The target is a bacterial rhodanese domain-containing protein: MTLTLQGASSQGRGDKKMSYAGDVSPSQAWQMLSQDKPARLVDVRTRPEWGFVGVPDLSSAGKKTIFLSWQDYPTMQVNPAFAAEIAKAIPDKDTPILFLCRSGARSKAAAMALTAAGYSRCYNVSEGFEGGLDAEHHRGRAGGWKAAGLPWVQE

The starting design is a 65-residue minibinder: SLYDRQVKKIKKFRFMSKKEKEEFLKELYRIFQEDEKLKLRLMAYIFKNNPEAKRALKKFIREQQ

This is the structural model for those sequences.
């Protein structure tokens, strides 16, 4: 008895990364940025967050972070031009793109949006820049880019 | 609303004593940890409209590590 493409195609399509390529930890994202030459980081936080909290520093990996807000002041609506602006900055749709926000939610949505736009390697940095709250209601201690000791700067 | 109350305090920031400024920055920081939407609105307001509060808040956040 030989199974044909029928069942495999259905289940394979159901198992495909229809939403995005997956979550990575901050340390895994850094490894990809350091070792995979085309890999890029997109920080989807707002400009005030970049100014107040700090930003990733990719200079030791020979790269620059792309800063493009997923939602922005004053409306805090999702940027309707987000995918188009990424396409201008990263025209090759096979580029590995790591999306980063505060703690993983906005960046997951961004990864899904760019996957829907035909990008094949969109990843979410699942802990984000600051991570979640710890037992003392502080961020930056329980997880995230900062807690992982990865390079960042504050102006 | 809580936003409107915080904006009123931001507008008066330069008239606060040193102790009042420290307590206000602690209050803002607590809000920022717990309410993402309010954080984004207040950060945007301060960033655009109040250079003294902006500098003070940047310093405060840096000191929290």
């Amino acid at each position: 008895m030989t199974l044909t493409l029928q069942g495999a195609s259905s289940q394979g399509r159901g198992d495909k990364k229809m939403s995005y390529a997956g979550d990575v930890s901050p340390s895994q994202a850094w490894q990809m940025l350091s070792q995979d030459k085309p890999a890029r980081l997109v920080d989807v936080r707002t400009r005030p967050e970049w100014g107040f909290v700090g930003v990733p520093d990719l200079s030791s990996a020979g790269k620059k972070t792309i800063f493009l807000s997923w939602q922005d002041y004053p409306t805090m609506q999702v940027n309707p031009a987000f995918a188009a602006e990424i396409a201008k900055a990263i025209p090759d749709k096979d580029t590995p793109i790591l999306f980063l926000c505060r703690s993983g939610a906005r960046s997951k949505a961004a990864a899904m949006a760019l996957t829907a736009a035909g990008y094949s390697r969109c990843y979410n940095v699942s802990e984000g820049f600051e991570g979640g709250l710890d037992a003392e209601h502080h961020r930056g201690r329980a997880g995230g880019w900062k807690a992982a000791g990865l390079p960042w700067v504050q102006e | 609303s809580l936003y409107d109350r915080q904006v009123k305090k931001i507008k008066k920031f330069r008239f606060m004593s040193k102790k009042e400024k420290e307590e206000f920055l602690k209050e803002l920081y607590r809000i920022f940890q717990e309410d993402e939407k309010l954080k984004l609105r207040l950060m945007a307001y301060i960033f655009k409209n109040n250079p003294e509060a902006k500098r003070a808040l940047k310093k405060f956040i840096r000191e929290q590590q």

The target site has a nonpolar patch around Pro48, Gly51 and Phe52, a loop carrying Tyr73, Pro74 and Met76, and a charged region where Glu49 lies near Arg102 and Arg106. The binder's third helix spans these features. Its second helix reaches target Arg139, while its fourth runs past Phe52 to the target's C-terminus.

All structures and effects here are computed rather than measured, resting on how a prediction model rates each interface. Each candidate is made from and compared with the running best, initially the starting design.

The first candidate, A44I, enlarges a third-helix alanine that rests against target Tyr73. Predicted binding is much weaker. No reliable pose emerges, so crowding by the branched side chain in this setting is only a possible explanation.

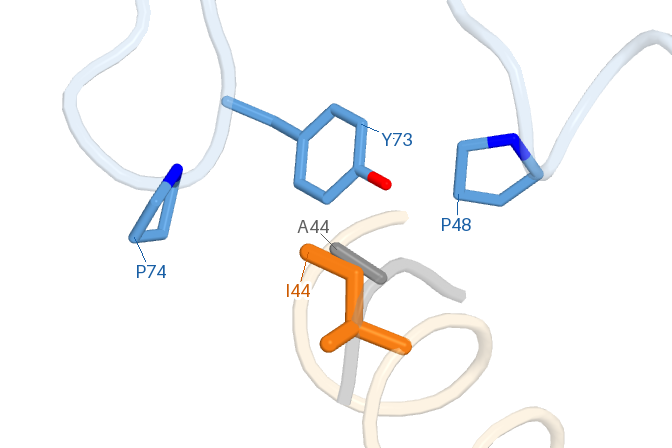
A44I beside target Pro48, Tyr73 and Pro74, with the old side chain gray, the new one orange and target residues blue. In every panel, a dashed line is a polar contact in that particular model; the text goes by what most predictions agree on, which may be fewer bonds.

M43V+K58L changes a methionine lying against target Glu49 and Phe52, and a lysine that touches target Gly51 and Phe52 and hydrogen-bonds to Gln154 and Glu155. The pair is expected to hurt greatly. The binder cannot be placed with confidence, perhaps because two shorter side chains cover Phe52 poorly.

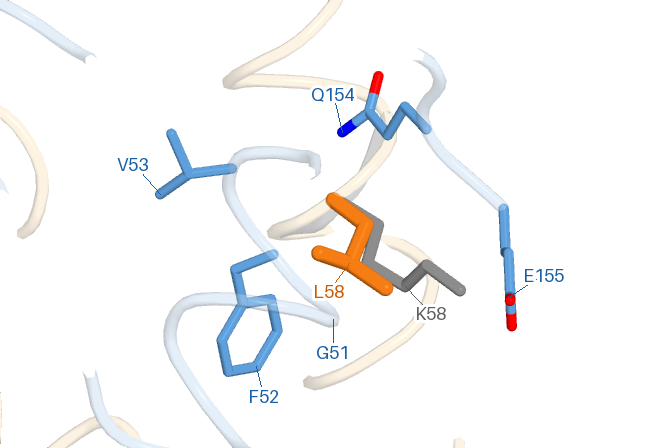
K58L, overlaid on the earlier pose, near target Gly51, Phe52, Gln154 and Glu155.

In Q33R+L40V, the original glutamine touches target Leu133 and bonds through its backbone to Arg139, while the leucine meets target Glu49 and Met76. The modelled interaction gets far weaker, with no dependable pose. Charge repulsion near Arg139 or valine's shorter reach could be responsible.

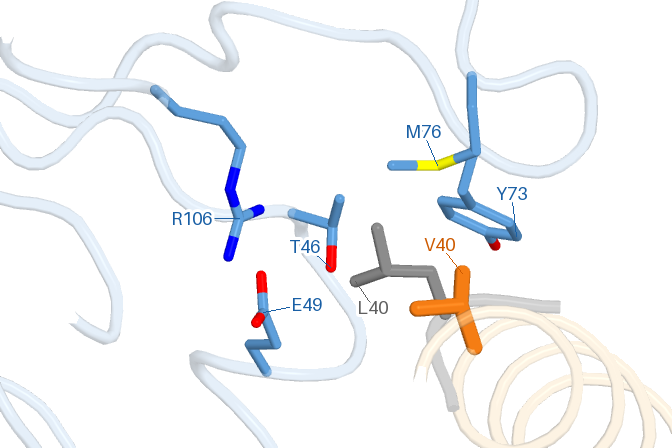
L40V among target Glu49, Tyr73 and Met76.

E34R+F47L replaces a glutamate that grazes target His137 and a phenylalanine seated against target Arg47, Pro48 and Phe52. This is predicted to impair binding severely. The binder's placement becomes uncertain. Losing the aromatic ring is a plausible cause, though its effect cannot be separated from the charge reversal.

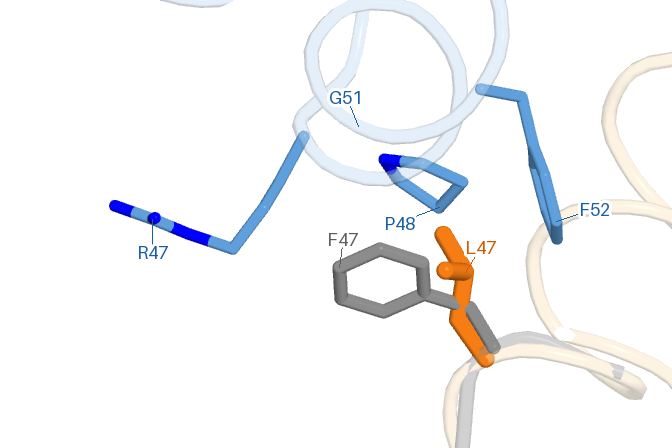
F47L, overlaid on the earlier pose, beside target Arg47, Pro48 and Phe52.

F32I+Q64N alters a second-helix phenylalanine whose backbone bonds to target Arg102, and a fourth-helix glutamine that brushes target Arg141. Predicted binding is stronger, and this becomes the running best. Binder Ile32 keeps the backbone bond, while Asn64 has no lasting contact. Elsewhere, binder Arg41 meets target Tyr73, binder Gln65 bonds to target Glu130, and binder Arg62 leaves target Gln154. The benefit may be indirect, and neither change can claim it alone.

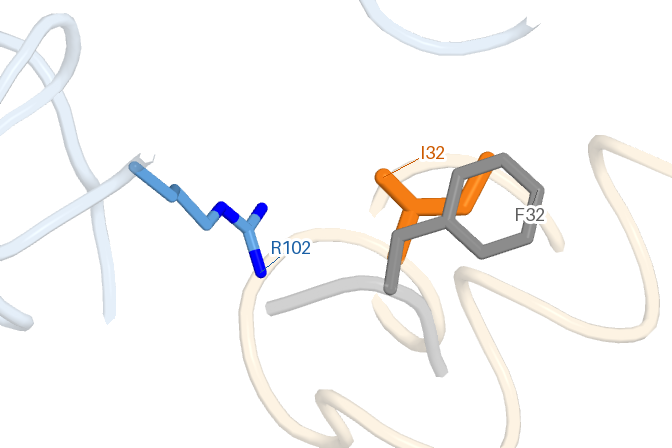
F32I next to target Arg102.

Q33D+E34F changes second-helix neighbours, the first contacting target Arg139 and the second skimming target Leu133 and His137. The combination is predicted to be highly deleterious. No convincing complex forms in the model. Aspartate's poor helix propensity or a bulky ring at this polar edge might contribute.

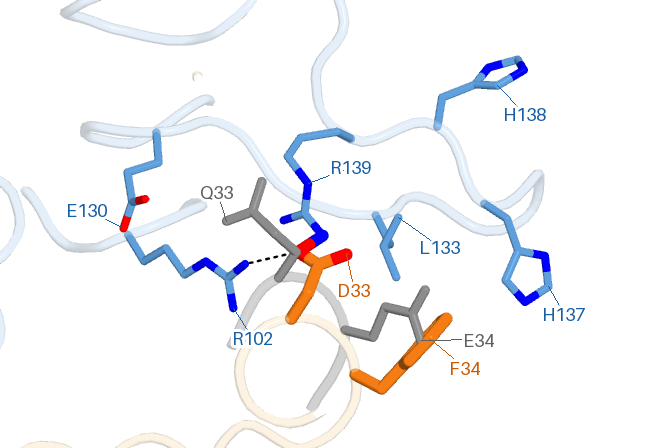
Q33D+E34F near target Leu133, His137 and Arg139.

K39P replaces a third-helix lysine that forms a salt bridge with target Glu49 but lies close to the target's positive Arg102 and Arg106. The modelled interaction gets much weaker. Proline makes only glancing contact with Arg102, and binder Glu36 loses its salt bridges to both arginines. Lacking a backbone amide hydrogen, proline probably distorts the helix that positions Glu36.

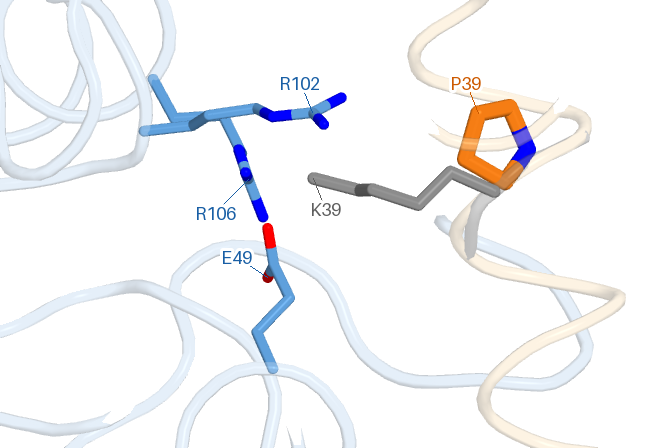
K39P facing target Glu49, Arg102 and Arg106.

E36K+Q65H changes that bridging glutamate along with the binder's terminal glutamine, which hydrogen-bonds to target Glu130 and Lys146. Predicted binding is far weaker, and the pose is unresolved. A lysine facing two arginines would turn attraction into repulsion, although the terminal change may also matter.

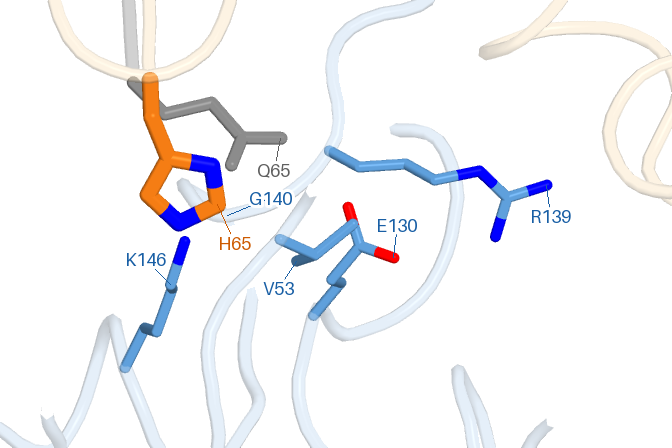
Q65H, overlaid on the earlier pose, near target Glu130, Arg139 and Lys146.

Q33L+E34Q revisits the glutamine against target Arg139 and the glutamate at the fringe of target Leu133 and His137. These changes are expected to hurt badly. There is no trustworthy pose to explain why, though this edge may prefer the original polar pair.

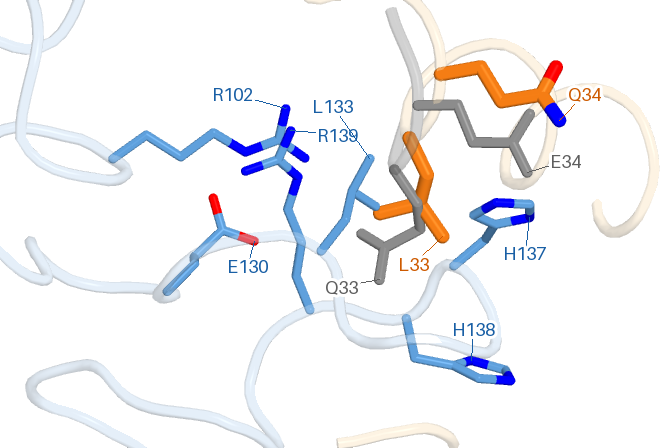
Q33L+E34Q, overlaid on the earlier pose, beside target Leu133, His137 and Arg139.

K39D+K54R exchanges two lysines, one paired with target Glu49 and the other lying on target Phe52. The candidate is predicted to impair binding greatly. Binder Arg54 retains the Phe52 contact and Asp39 bridges to target Arg102, but binder Glu36 loses its own bridge to that arginine, and binder Leu40 leaves target Met76. The new acid may compete with Glu36 while repelling Glu49.

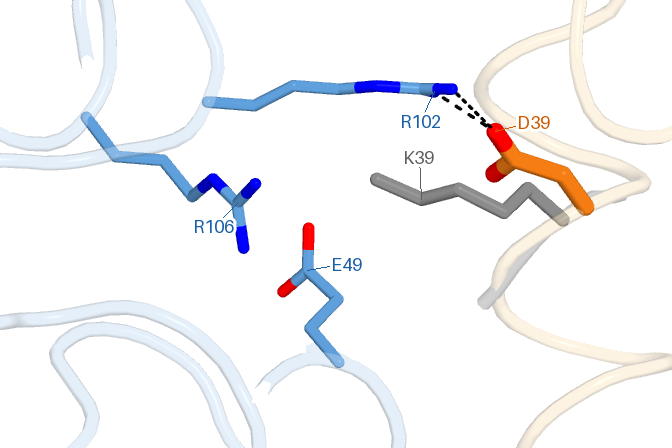
K39D among target Glu49, Arg102 and Arg106.

F47W enlarges the third-helix ring that sits against target Arg47, Pro48 and Phe52. The change is predicted to improve binding and is carried forward. Tryptophan keeps those partners and adds target Gly51, while binder Arg62 regains target Gln154 and binder Gln65 loses its bond to target Glu130. Glycine has no side chain, so it probably leaves a surface that the broader ring can cover.

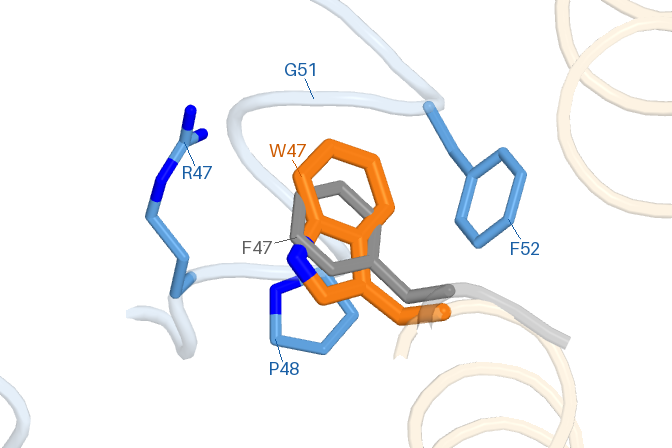
F47W against target Arg47, Pro48, Gly51 and Phe52.

L40N+A44I changes the leucine touching target Glu49 and Met76 and the alanine touching target Tyr73. The result is predicted to be about neutral, so the running best stands. Binder Asn40 keeps only Met76, while binder Ile44 reaches target Pro74 as well as Tyr73, so gains may offset losses. The contrast with A44I alone suggests that tolerance for isoleucine depends on the surrounding sequence.

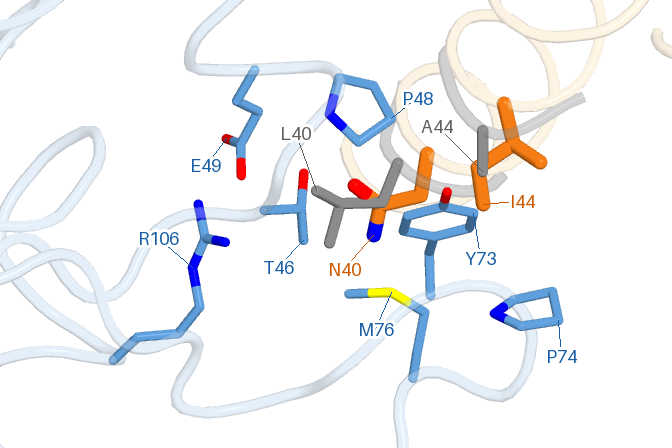
L40N+A44I near target Glu49, Tyr73, Pro74 and Met76.

E34I+M43A replaces a glutamate now hydrogen-bonded to target His137 and the methionine spanning target Glu49 and Phe52. The modelled interaction gets drastically weaker, leaving no reliable placement. Isoleucine cannot supply a side-chain hydrogen bond and alanine probably leaves a gap, so either could be the cause.

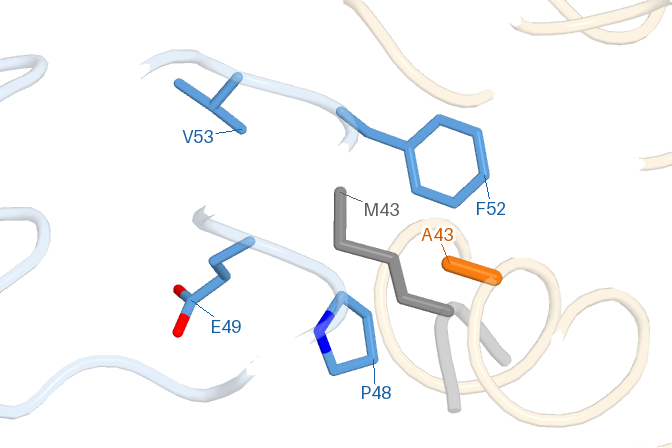
M43A beside target Pro48, Glu49 and Phe52.

In Q33D+R62M, the outgoing glutamine hydrogen-bonds to target Arg102 and Arg139, and the outgoing arginine leans on target Gln154. Predicted binding is much weaker. Binder Asp33 forms salt bridges with both target arginines and binder Met62 touches target Trp152 and Gln154, but the binder moves and its Lys58 loses a bond to target Glu155. Attractive local pairs may come at the expense of the overall fit.

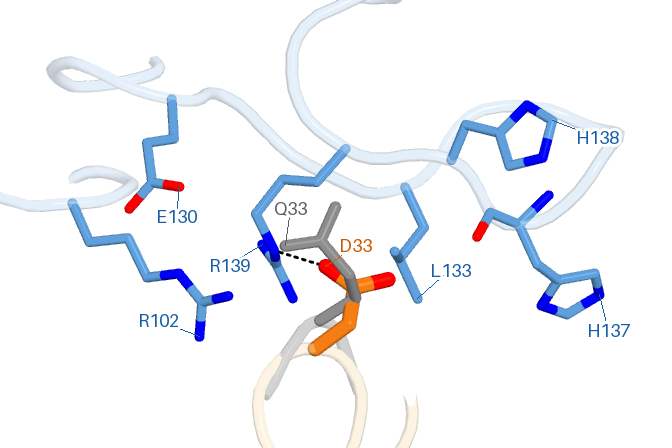
Q33D with target Arg102 and Arg139.

K39R keeps the positive charge of the lysine that bridges to target Glu49 and lies against Arg102. Predicted binding is essentially unchanged, and the change is not kept. Arginine adds a salt bridge to target Glu130, but continuing repulsion from target Arg102 and Arg106 may limit its value.

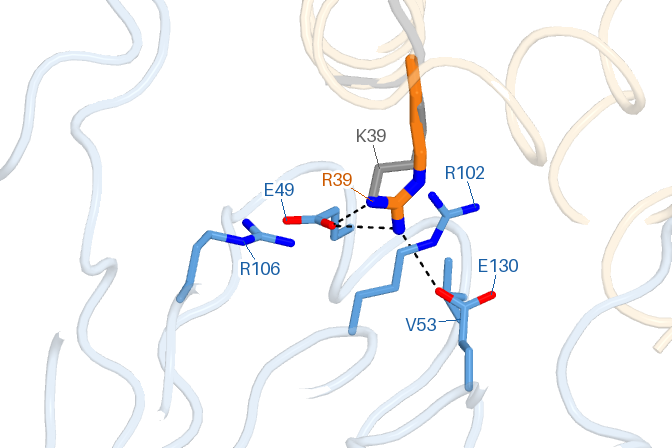
K39R among target Glu49, Arg102, Arg106 and Glu130.

R30I+R62K replaces a second-helix arginine with no persistent target partner and the arginine resting on target Gln154. The pair is predicted to be strongly deleterious. Neither new residue holds a contact, and the binder repositions, drawing its Leu40 and Ala44 away from target Met76 and Tyr73. The local contacts do not explain this movement.

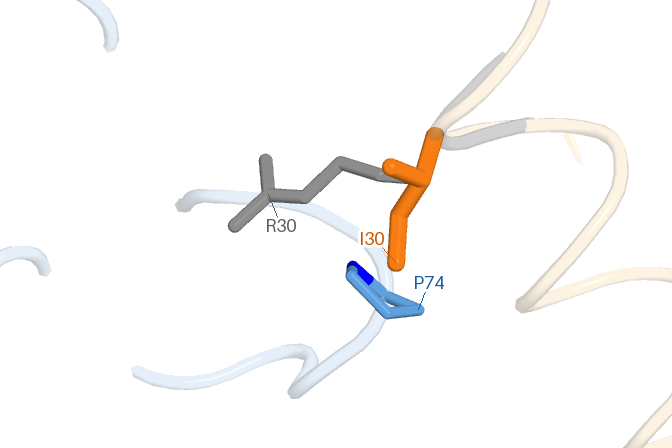
R30I and target Pro74, with the old binder overlaid on the new pose.

W47F+K54F shrinks the ring covering target Arg47, Pro48, Gly51 and Phe52, and substitutes a ring for a lysine alongside Phe52. This is expected to hurt severely, and no clear pose results. Undoing the tryptophan likely costs something, but earlier designs dock with binder Phe47, which suggests that Phe54 also fits poorly.

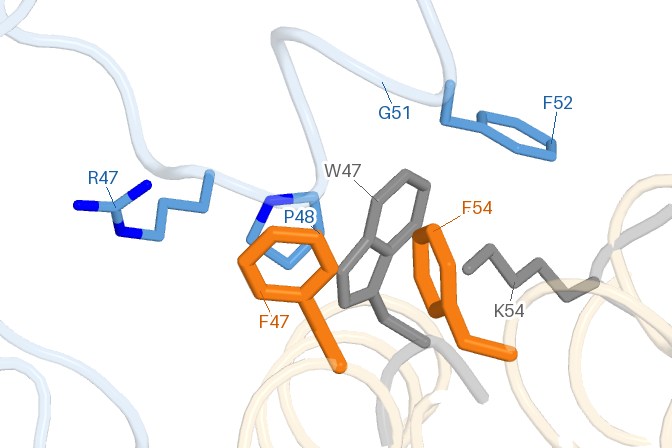
W47F+K54F around target Pro48, Gly51 and Phe52.

K39M+A44R changes the lysine between target Glu49 and Arg102 and the alanine against target Tyr73. The modelled interaction gets stronger, making this the running best. Binder Met39 still touches Glu49 and Arg102, binder Arg44 lies against target Tyr73 and Pro74, and binder Leu40 gains a backbone bond to Tyr73. Methionine gives up a salt bridge but plausibly relieves repulsion, while arginine's long chain covers more of the loop. Either or both may supply the gain.

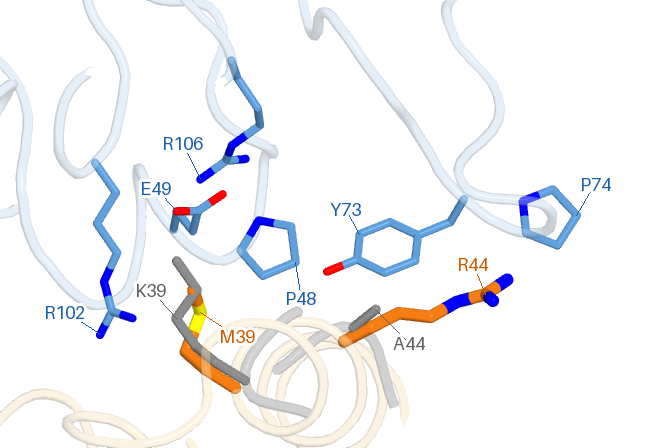
K39M+A44R beside target Glu49, Tyr73, Pro74 and Arg102.

R62M replaces the fourth-helix arginine that now both touches and hydrogen-bonds to target Gln154. It is predicted to be roughly neutral and is not retained. Methionine preserves the contact without the bond, suggesting that the bond is dispensable. Although the background differs, this also points to Q33D as the likelier problem in Q33D+R62M.

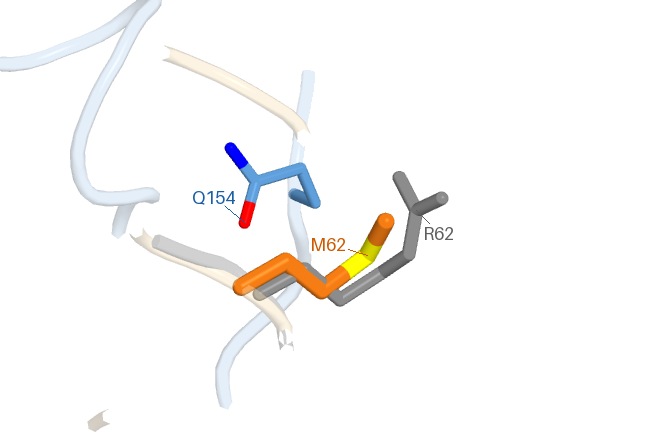
R62M next to target Gln154.

The best design overall carries F32I+K39M+A44R+F47W+Q64N, with a confidently modelled interface and much stronger predicted binding than the start: SLYDRQVKKIKKFRFMSKKEKEEFLKELYRIIQEDEKLMLRLMRYIWKNNPEAKRALKKFIRENQ

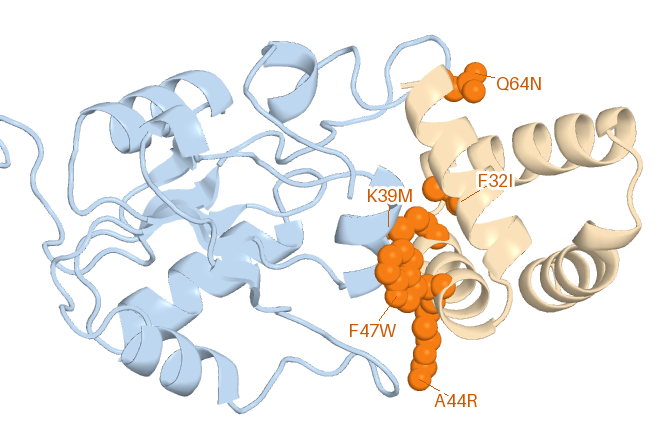
The final complex, with the target pale blue, the binder pale orange and side chains that differ from the start as orange spheres.

The predictions favor broad coverage of the target's Phe52 patch. Binder Met43, Ile46, Trp47, Leu57 and Ile61 gather there with Lys54 and Lys58, and tryptophan at position 47 is the one gain traced to a single change. Candidates that shorten residue 43 or shrink the ring at 47 fare poorly, though each carries a second change.

Opposite target Arg102 and Arg106, the predictions favor an acid at binder position 36 and a long, flexible side chain at 39. The best combination has uncharged Met39 together with Arg44 against the target's Tyr73 loop. At the polar edge, binder Gln33 and Glu34 are worth keeping for target Arg139 and His137, since every paired change involving them is predicted to hurt greatly. Binder position 62 accepts arginine or methionine.

The modelled results argue against proline at binder position 39 and, less directly, against aspartate at 33 or 39, lysine at 36 and phenylalanine at 54. They also caution against adding a salt bridge that displaces an existing one or comes with a shift of the whole binder.